# Side-chain recognition between a minibinder and a response regulatory domain

The target was a response regulatory domain-containing protein, and the starting design was a helical minibinder of 72 residues.

Target sequence: MADRPYRVFIVDDDFLIVEYLRDAVEDLGLTVAGTAATADDATRLTLETRPDIVLMDVRLRGNGDGVDAARSIHAELDVPIIFITGSNEPQTLERINQDCPRAVLIKPITPDQLHTVLRDTLD

Starting design: SDVELFEDLIHSVDNSQQILELIMYKADKRIKATGSGDAKELYANAKAGQDELPKIRAVLYKVLAEARKAEQ

Here is the predicted structure of the unmutated complex.
Amino acid sequence: MADRPYRVFIVDDDFLIVEYLRDAVEDLGLTVAGTAATADDATRLTLETRPDIVLMDVRLRGNGDGVDAARSIHAELDVPIIFITGSNEPQTLERINQDCPRAVLIKPITPDQLHTVLRDTLD
Amino acid sequence: SDVELFEDLIHSVDNSQQILELIMYKADKRIKATGSGDAKELYANAKAGQDELPKIRAVLYKVLAEARKAEQ
């Protein structure tokens, strides 16, 4: 069993989506370790905060995307990453699957979908 | 480029669908807590938006496909 509340890191470039995910995570009794809106911040802050799981939006504004961030994180930290995407286009899915993700969720993400994937990953 | 434009527009629609889910989530909590008529109206309007956005998304994908062919 965990010695402390599980910690979730959230990456999305839309403030309102971050707040949605934060609410849903906290309503499940989990803790938000931090948030980021860019691939560079996602990489740096995930490595600094060392969460138990990352919710990673694929499409981020600025340089790099969530797949780039996941590769950089996994080079240094073995953390499960749940990708969130608005599309299951083949080229997007191909890039995601090269990182061997724990799961991929398609927007819009319901609270029930999030609850299920978090429980399955953190058990 | 046109490909980048339409990819960005689809991304915005996908985010809007997620925001409508947030609105429904908050409205549902208020309905369950108080039975608020205003919260029921908010939920219904947000759900109606959720039902319409996929139609816009579908057309945007058709336009994106044509833009990708033009750039091949």

All structures and outcomes here were computed, and none was measured in an assay.

The binder's first helix supplied most of the interface. At its centre, Gln18 lay against target Ile17, Tyr20, Pro108 and Ile109 and hydrogen-bonded to the backbone of the last. Binder Glu21, Leu22 and Tyr25 gathered around target Tyr20. Salt bridges flanked this patch, from binder Asp8, Lys26 and Lys29 to target Arg59, Asp23 and Asp27, respectively. On the second helix, Arg57, Tyr61 and Arg68 met the target loop from Gly86 to Glu89. Below, residues belong to the binder unless assigned to the target.

1. The model suggested that Gln17 to Trp, Gln18 to Phe and Leu22 to Met left affinity far lower than at the start. All three original residues had touched the central patch, and the variant could not be placed reliably. Phenylalanine cannot make the side-chain hydrogen bond of Gln18, a plausible cost, though the added bulk at position 17 may also have mattered.

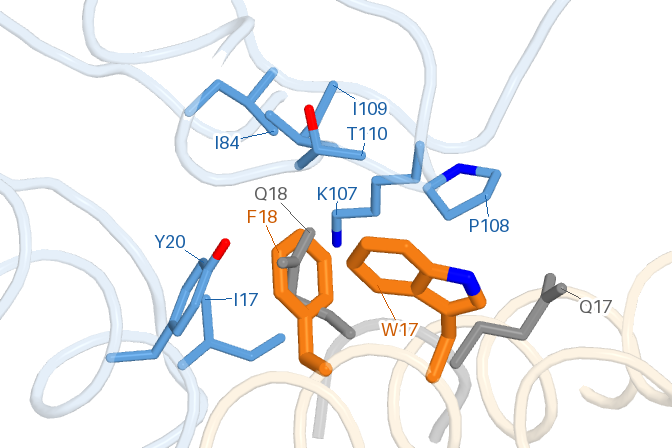
Gln18 to Phe and Gln17 to Trp near target Tyr20, Pro108 and Ile109, with old side chains gray, new ones orange and target residues blue. Dashes in these pictures mark polar contacts in a single prediction; the discussion ignores those that don't recur across predictions.

2. The variant with Ser12 to Asp, Glu21 to Arg and Tyr25 to Gln, modelled with the target, was seemingly a weaker binder. Ser12 had made no steady contact, whereas Glu21 and Tyr25 had both rested on target Tyr20. No dependable pose emerged, so charge reversal and loss of the aromatic ring remained only possible causes.

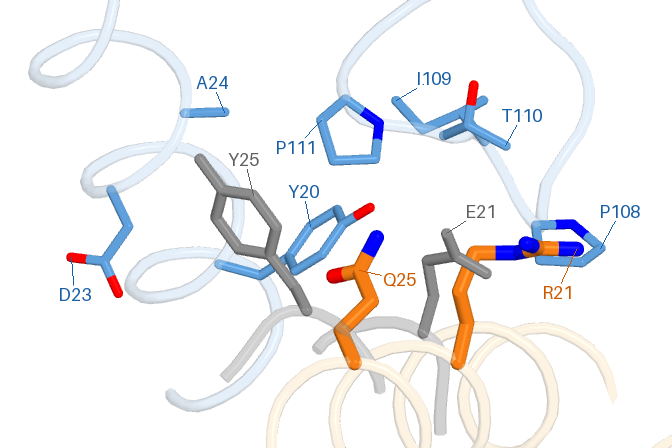
Glu21 to Arg and Tyr25 to Gln beside target Tyr20, Thr110 and Pro111.

3. When introduced together, Tyr25 to Phe and Tyr61 to Arg had essentially no effect on predicted binding. Phe25 gave up the hydrogen bond to target Asp27 but still covered target Tyr20 and Pro111, suggesting that the ring mattered more than its hydroxyl. Arg61 only grazed the target loop, where Arg57 lost its hydrogen bond and Arg68 its salt bridge. Neither substitution was kept.

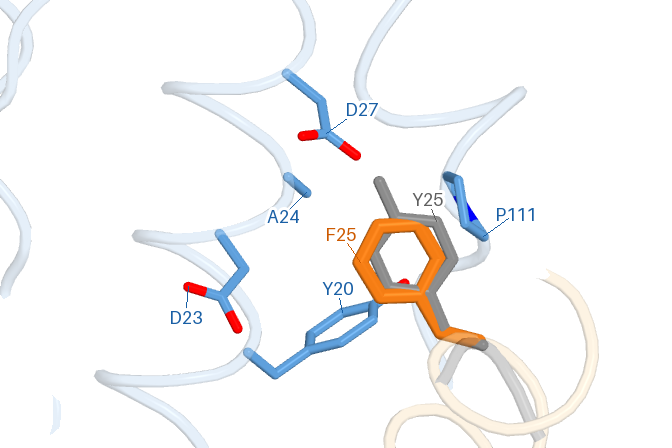
Tyr25 to Phe among target Tyr20, Asp23, Asp27 and Pro111.

4. For Asp8 to Glu, His11 to Ala and Gln18 to Asp, the computed verdict was a greatly impaired binder. Asp8 and His11 had both engaged target Arg59, and the new contacts were uncertain. Aspartate is shorter than glutamine and charged, so it may have fallen short of the target Ile109 backbone while sitting poorly among nonpolar neighbours.

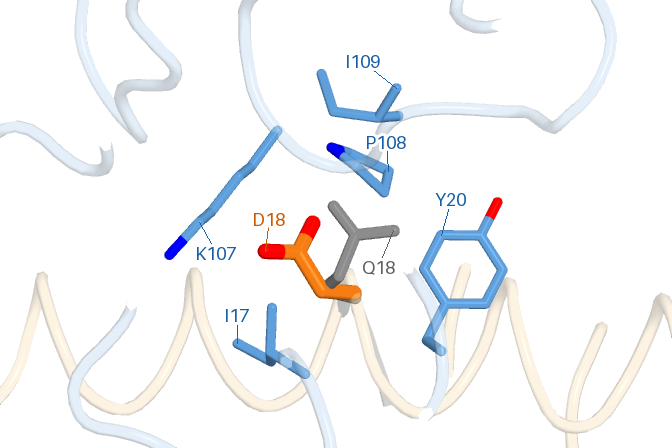
Gln18 to Asp, laid onto the earlier design's pose, near target Ile17, Tyr20 and Ile109.

5. Modelling indicated that Asn15 to Gly, Gln18 to Ile and Ile19 to Arg left affinity much lower. Asn15 had hydrogen-bonded to target Lys107, and Ile19 had lain against target Leu16. The variant had no trustworthy pose, but it removed two hydrogen-bonding amides, put a charge at a hydrophobic contact and introduced a glycine that could loosen the helix.

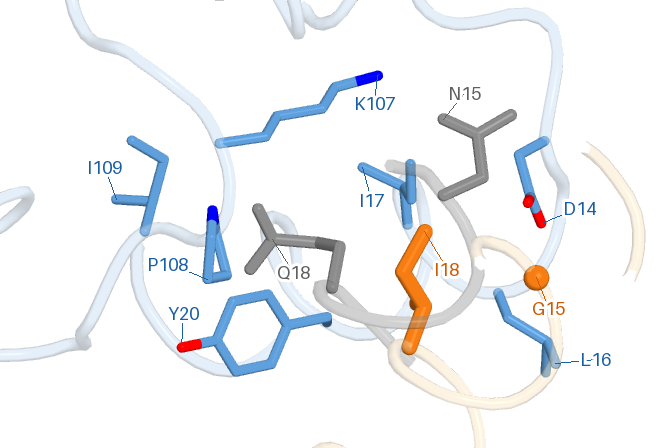
Gln18 to Ile and Asn15 to Gly near target Ile17, Lys107 and Ile109.

6. The variant with Glu21 to Ser and Leu64 to Asn appeared weaker in the model. Glu21 had spanned target Tyr20 and Thr110, while Leu64 had merely brushed target Glu89. Serine may have been too short to replace glutamate, although the uncertain pose left this unconfirmed.

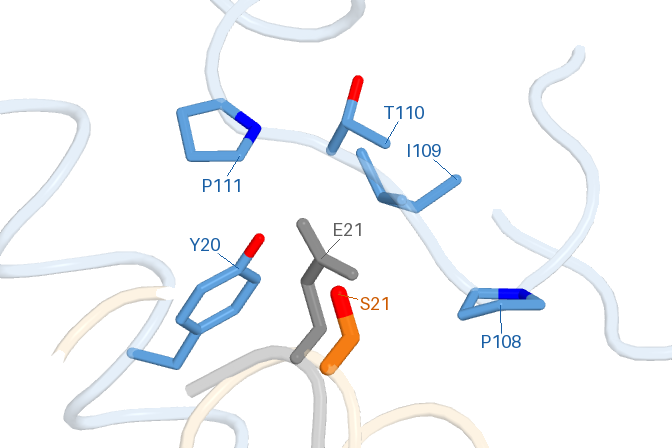
Glu21 to Ser beside target Tyr20 and Thr110.

7. Introduced alone, Leu22 to Tyr greatly improved predicted binding. Leucine had contacted only target Tyr20. Tyrosine kept that contact, reached target Glu19 and hydrogen-bonded to target Asp23, whose backbone also gained a bond from binder Tyr25. A ring with a polar tip apparently suited this meeting of aromatic and acidic surfaces. The variant became the working design.

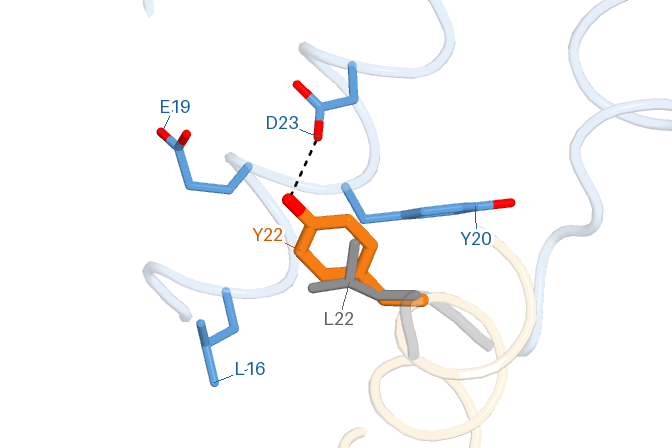
Leu22 to Tyr beside target Glu19, Tyr20 and Asp23.

8. For Gln18 to Arg with Arg57 to Phe, the predicted verdict was severe impairment relative to the working design. The original side chains had hydrogen-bonded to the target backbone at Ile109 and Gly86, respectively. The variant found no reliable placement. Arginine may have been too long for the central site, and phenylalanine offered no hydrogen-bond donor.

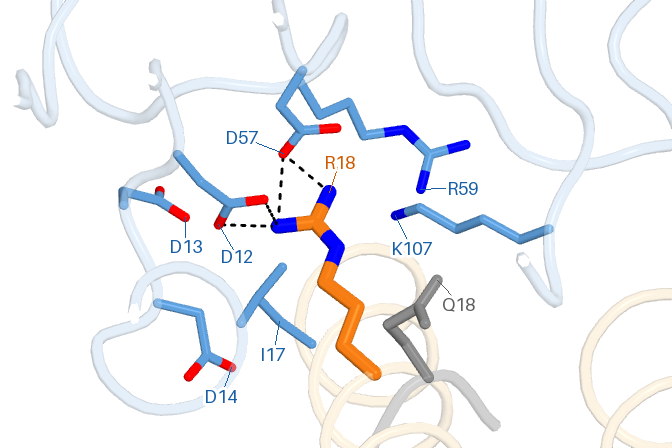
Gln18 to Arg with target Asp14, Ile17, Asp57 and Lys107.

9. The model suggested that Asp14 to Tyr, Glu21 to Asn and Gln50 to Trp lowered affinity. Yet Tyr14 added contacts with target Ile106 and Lys107, Asn21 hydrogen-bonded to target Tyr20 and Ile109, and Trp50 lay on target Pro108 and Thr110. Tyr25 and Arg57 lost their bonds to the target backbone, which may have outweighed these gains.

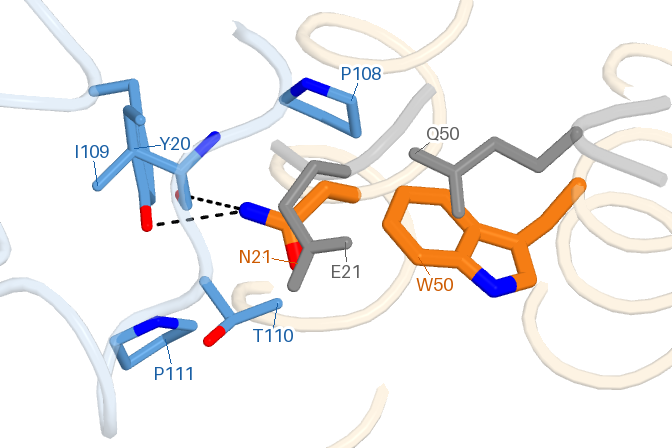
Glu21 to Asn and Gln50 to Trp near target Tyr20, Pro108 and Thr110.

10. Modelled in the complex, the variant with Gln17 to Val and Pro54 to Leu was seemingly a stronger binder. Val17 retained the contact with target Pro108, which Leu54 just reached, whereas Pro54 had had no steady partner. Arg57 moved its backbone hydrogen bond from target Gly86 to target Lys107. Nonpolar packing or removal of a proline from the second helix could have helped, but their shares were not separated. Both substitutions entered the working design.

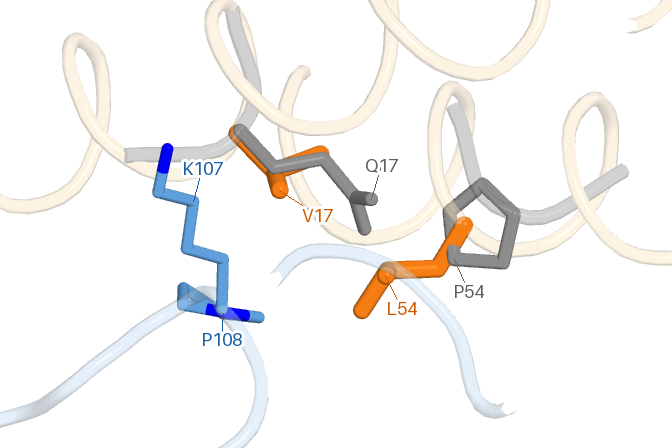
Gln17 to Val and Pro54 to Leu beside target Lys107 and Pro108.

11. On its own, Asp14 to Ser had no appreciable effect on predicted binding. Aspartate had rested on target Gly86, and serine added a hydrogen bond to that backbone and a contact with target Lys107. Elsewhere, Lys26 lost its salt bridge, perhaps offsetting the gains. The working design stayed unchanged.

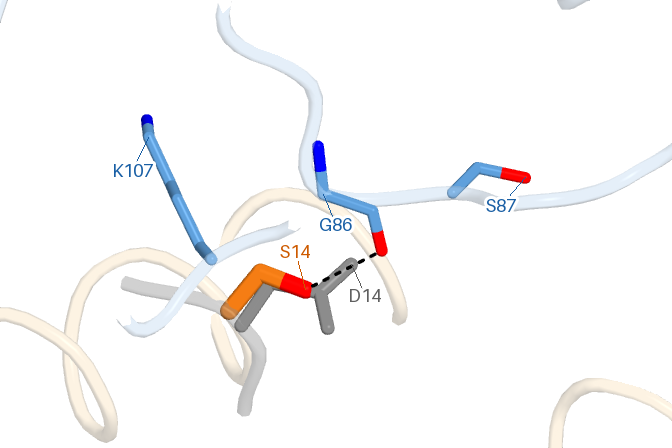
Asp14 to Ser near target Gly86, Ser87 and Lys107.

12. For Asp14 to Ser, Glu21 to Ile and Tyr22 to His, the computed verdict was a much poorer binder. His22 preserved the hydrogen bond to target Asp23, and Ile21 still touched target Tyr20, but Tyr25 lost its packing on that ring and Asn15 left target Ile17. Since Ser14 alone had been neutral, the changes at positions 21 and 22 were the likelier causes.

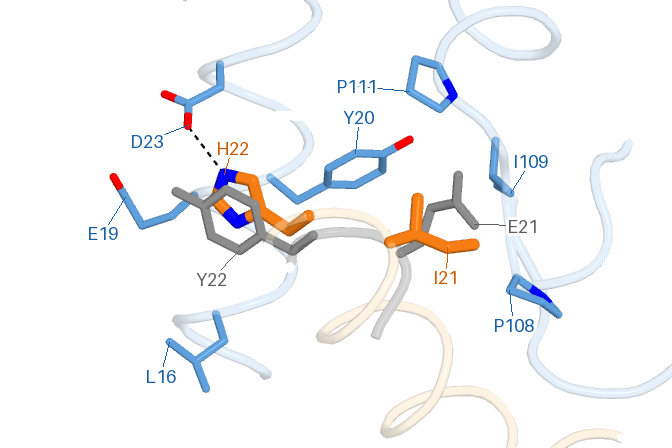
Tyr22 to His and Glu21 to Ile around target Tyr20, Asp23 and Pro108.

13. According to the model, Asp14 to Arg, Gln18 to Asp and Lys26 to Thr left affinity far lower. No pose was convincing. The variant again shortened and charged the central side chain, and it also removed the lysine that had paired with target Asp23. Either change, or the charge reversal beside target Gly86, could have contributed.

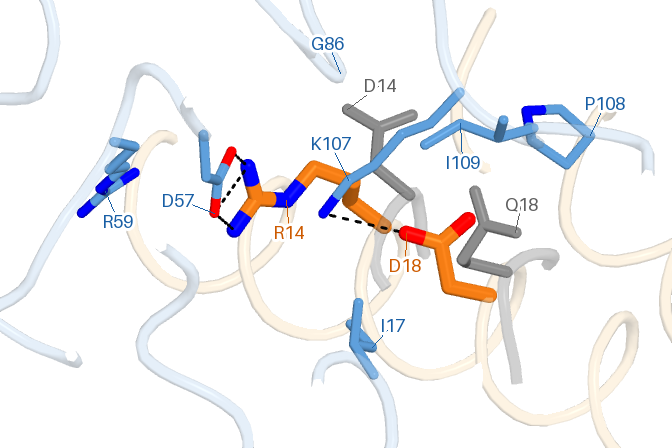
Gln18 to Asp and Asp14 to Arg near target Gly86, Lys107 and Ile109.

14. The variant with His11 to Asn, Asp14 to Ser and Tyr61 to Arg appeared stronger when modelled with the target. Asn11 stayed against target Arg59 without histidine's hydrogen bond. Ser14 and Arg61 both bonded to the backbone of target Gly86, and Arg61 also bonded to target Asn88, which tyrosine had only skimmed. These contacts alone could not show which substitution mattered. All three joined the working design.

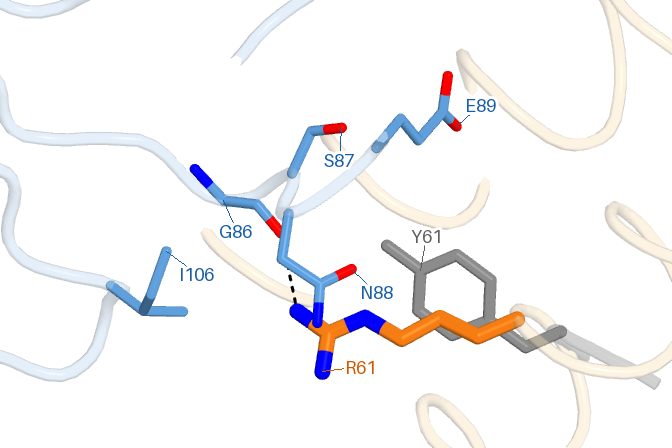
Tyr61 to Arg beside target Gly86, Ser87 and Asn88.

15. When introduced into this design, Arg68 to Glu left predicted binding about the same. A salt bridge with target Glu89 gave way to neighbouring like charges, suggesting that the pair contributed little, perhaps because water screened it. The substitution was not retained.

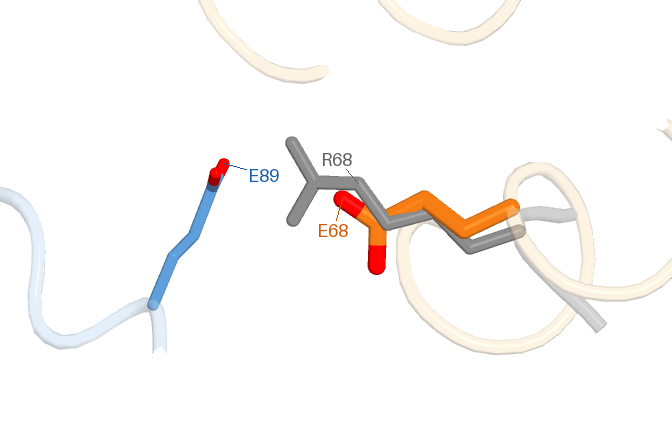
Arg68 to Glu opposite target Glu89.

16. For Arg61 to Tyr, the computed verdict was an equivalent binder. Tyrosine lost the hydrogen bond to target Asn88 but still touched it and bonded to the target Gly86 backbone. Either long donor seemed adequate, so arginine was unlikely to explain the gain in trial 14 by itself. Arg61 stayed.

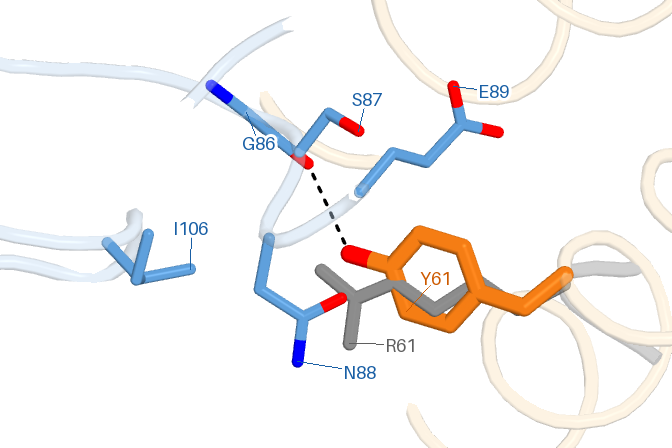
Arg61 to Tyr beside target Gly86, Ser87 and Asn88.

17. The model suggested that Asn11 to His left affinity lower than before. Both residues lay against target Arg59, so the local contacts did not explain the difference, though farther away Glu21 left target Tyr20 and Lys26 lost its salt bridge. This reversal pointed to Asn11 as a contributor in trial 14, and asparagine was kept.

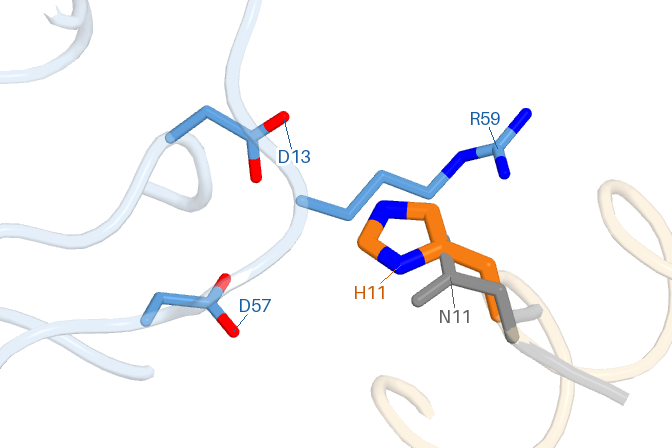
Asn11 to His near target Asp13, Asp57 and Arg59.

18. The Arg68 to Ser variant, modelled in the complex, was seemingly no different as a binder. Serine made no steady contact in place of the salt bridge to target Glu89, again implying that this pair was dispensable. The working design kept Arg68.

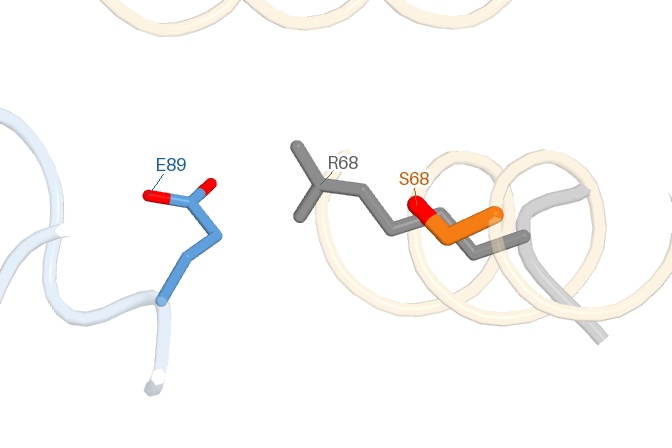
Arg68 to Ser opposite target Glu89.

The best design overall was that of trial 14, predicted to bind far better than the start. It carried His11 to Asn, Asp14 to Ser, Gln17 to Val, Leu22 to Tyr, Pro54 to Leu and Tyr61 to Arg.

Final design: SDVELFEDLINSVSNSVQILEYIMYKADKRIKATGSGDAKELYANAKAGQDELLKIRAVLRKVLAEARKAEQ

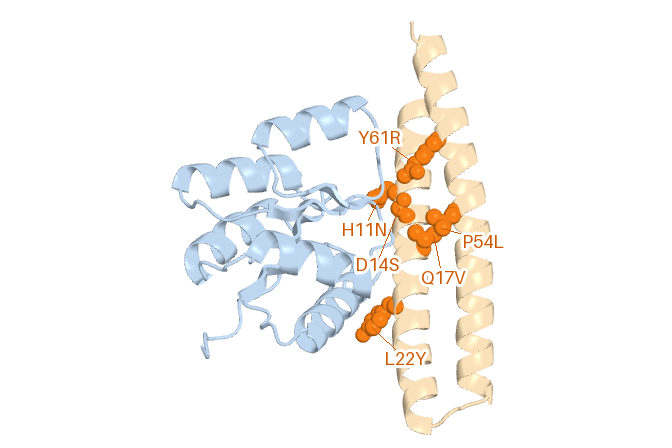
The final complex, with the target pale blue, the binder pale orange and side chains that differ from the start as orange spheres.

Against this target, the predictions favored a helix that surrounded target Tyr20 and bonded to its polar neighbours. The clearest preference was tyrosine at position 22, offering a ring for packing and a hydroxyl for target Asp23. Glutamine at 18 appeared central, since every variant lacking it fared far worse, although none changed it alone. The predictions also favored asparagine over histidine at 11, valine at 17 together with leucine at 54 and, on less direct evidence, glutamate at 21 and an aromatic ring at 25. Position 14 accepted aspartate or serine, position 61 accepted arginine or tyrosine, and charge at 68 mattered little. The changes they discouraged were charged or hydrophobic replacements for Gln18 and those that disturbed the cluster around target Tyr20, even when new contacts formed elsewhere.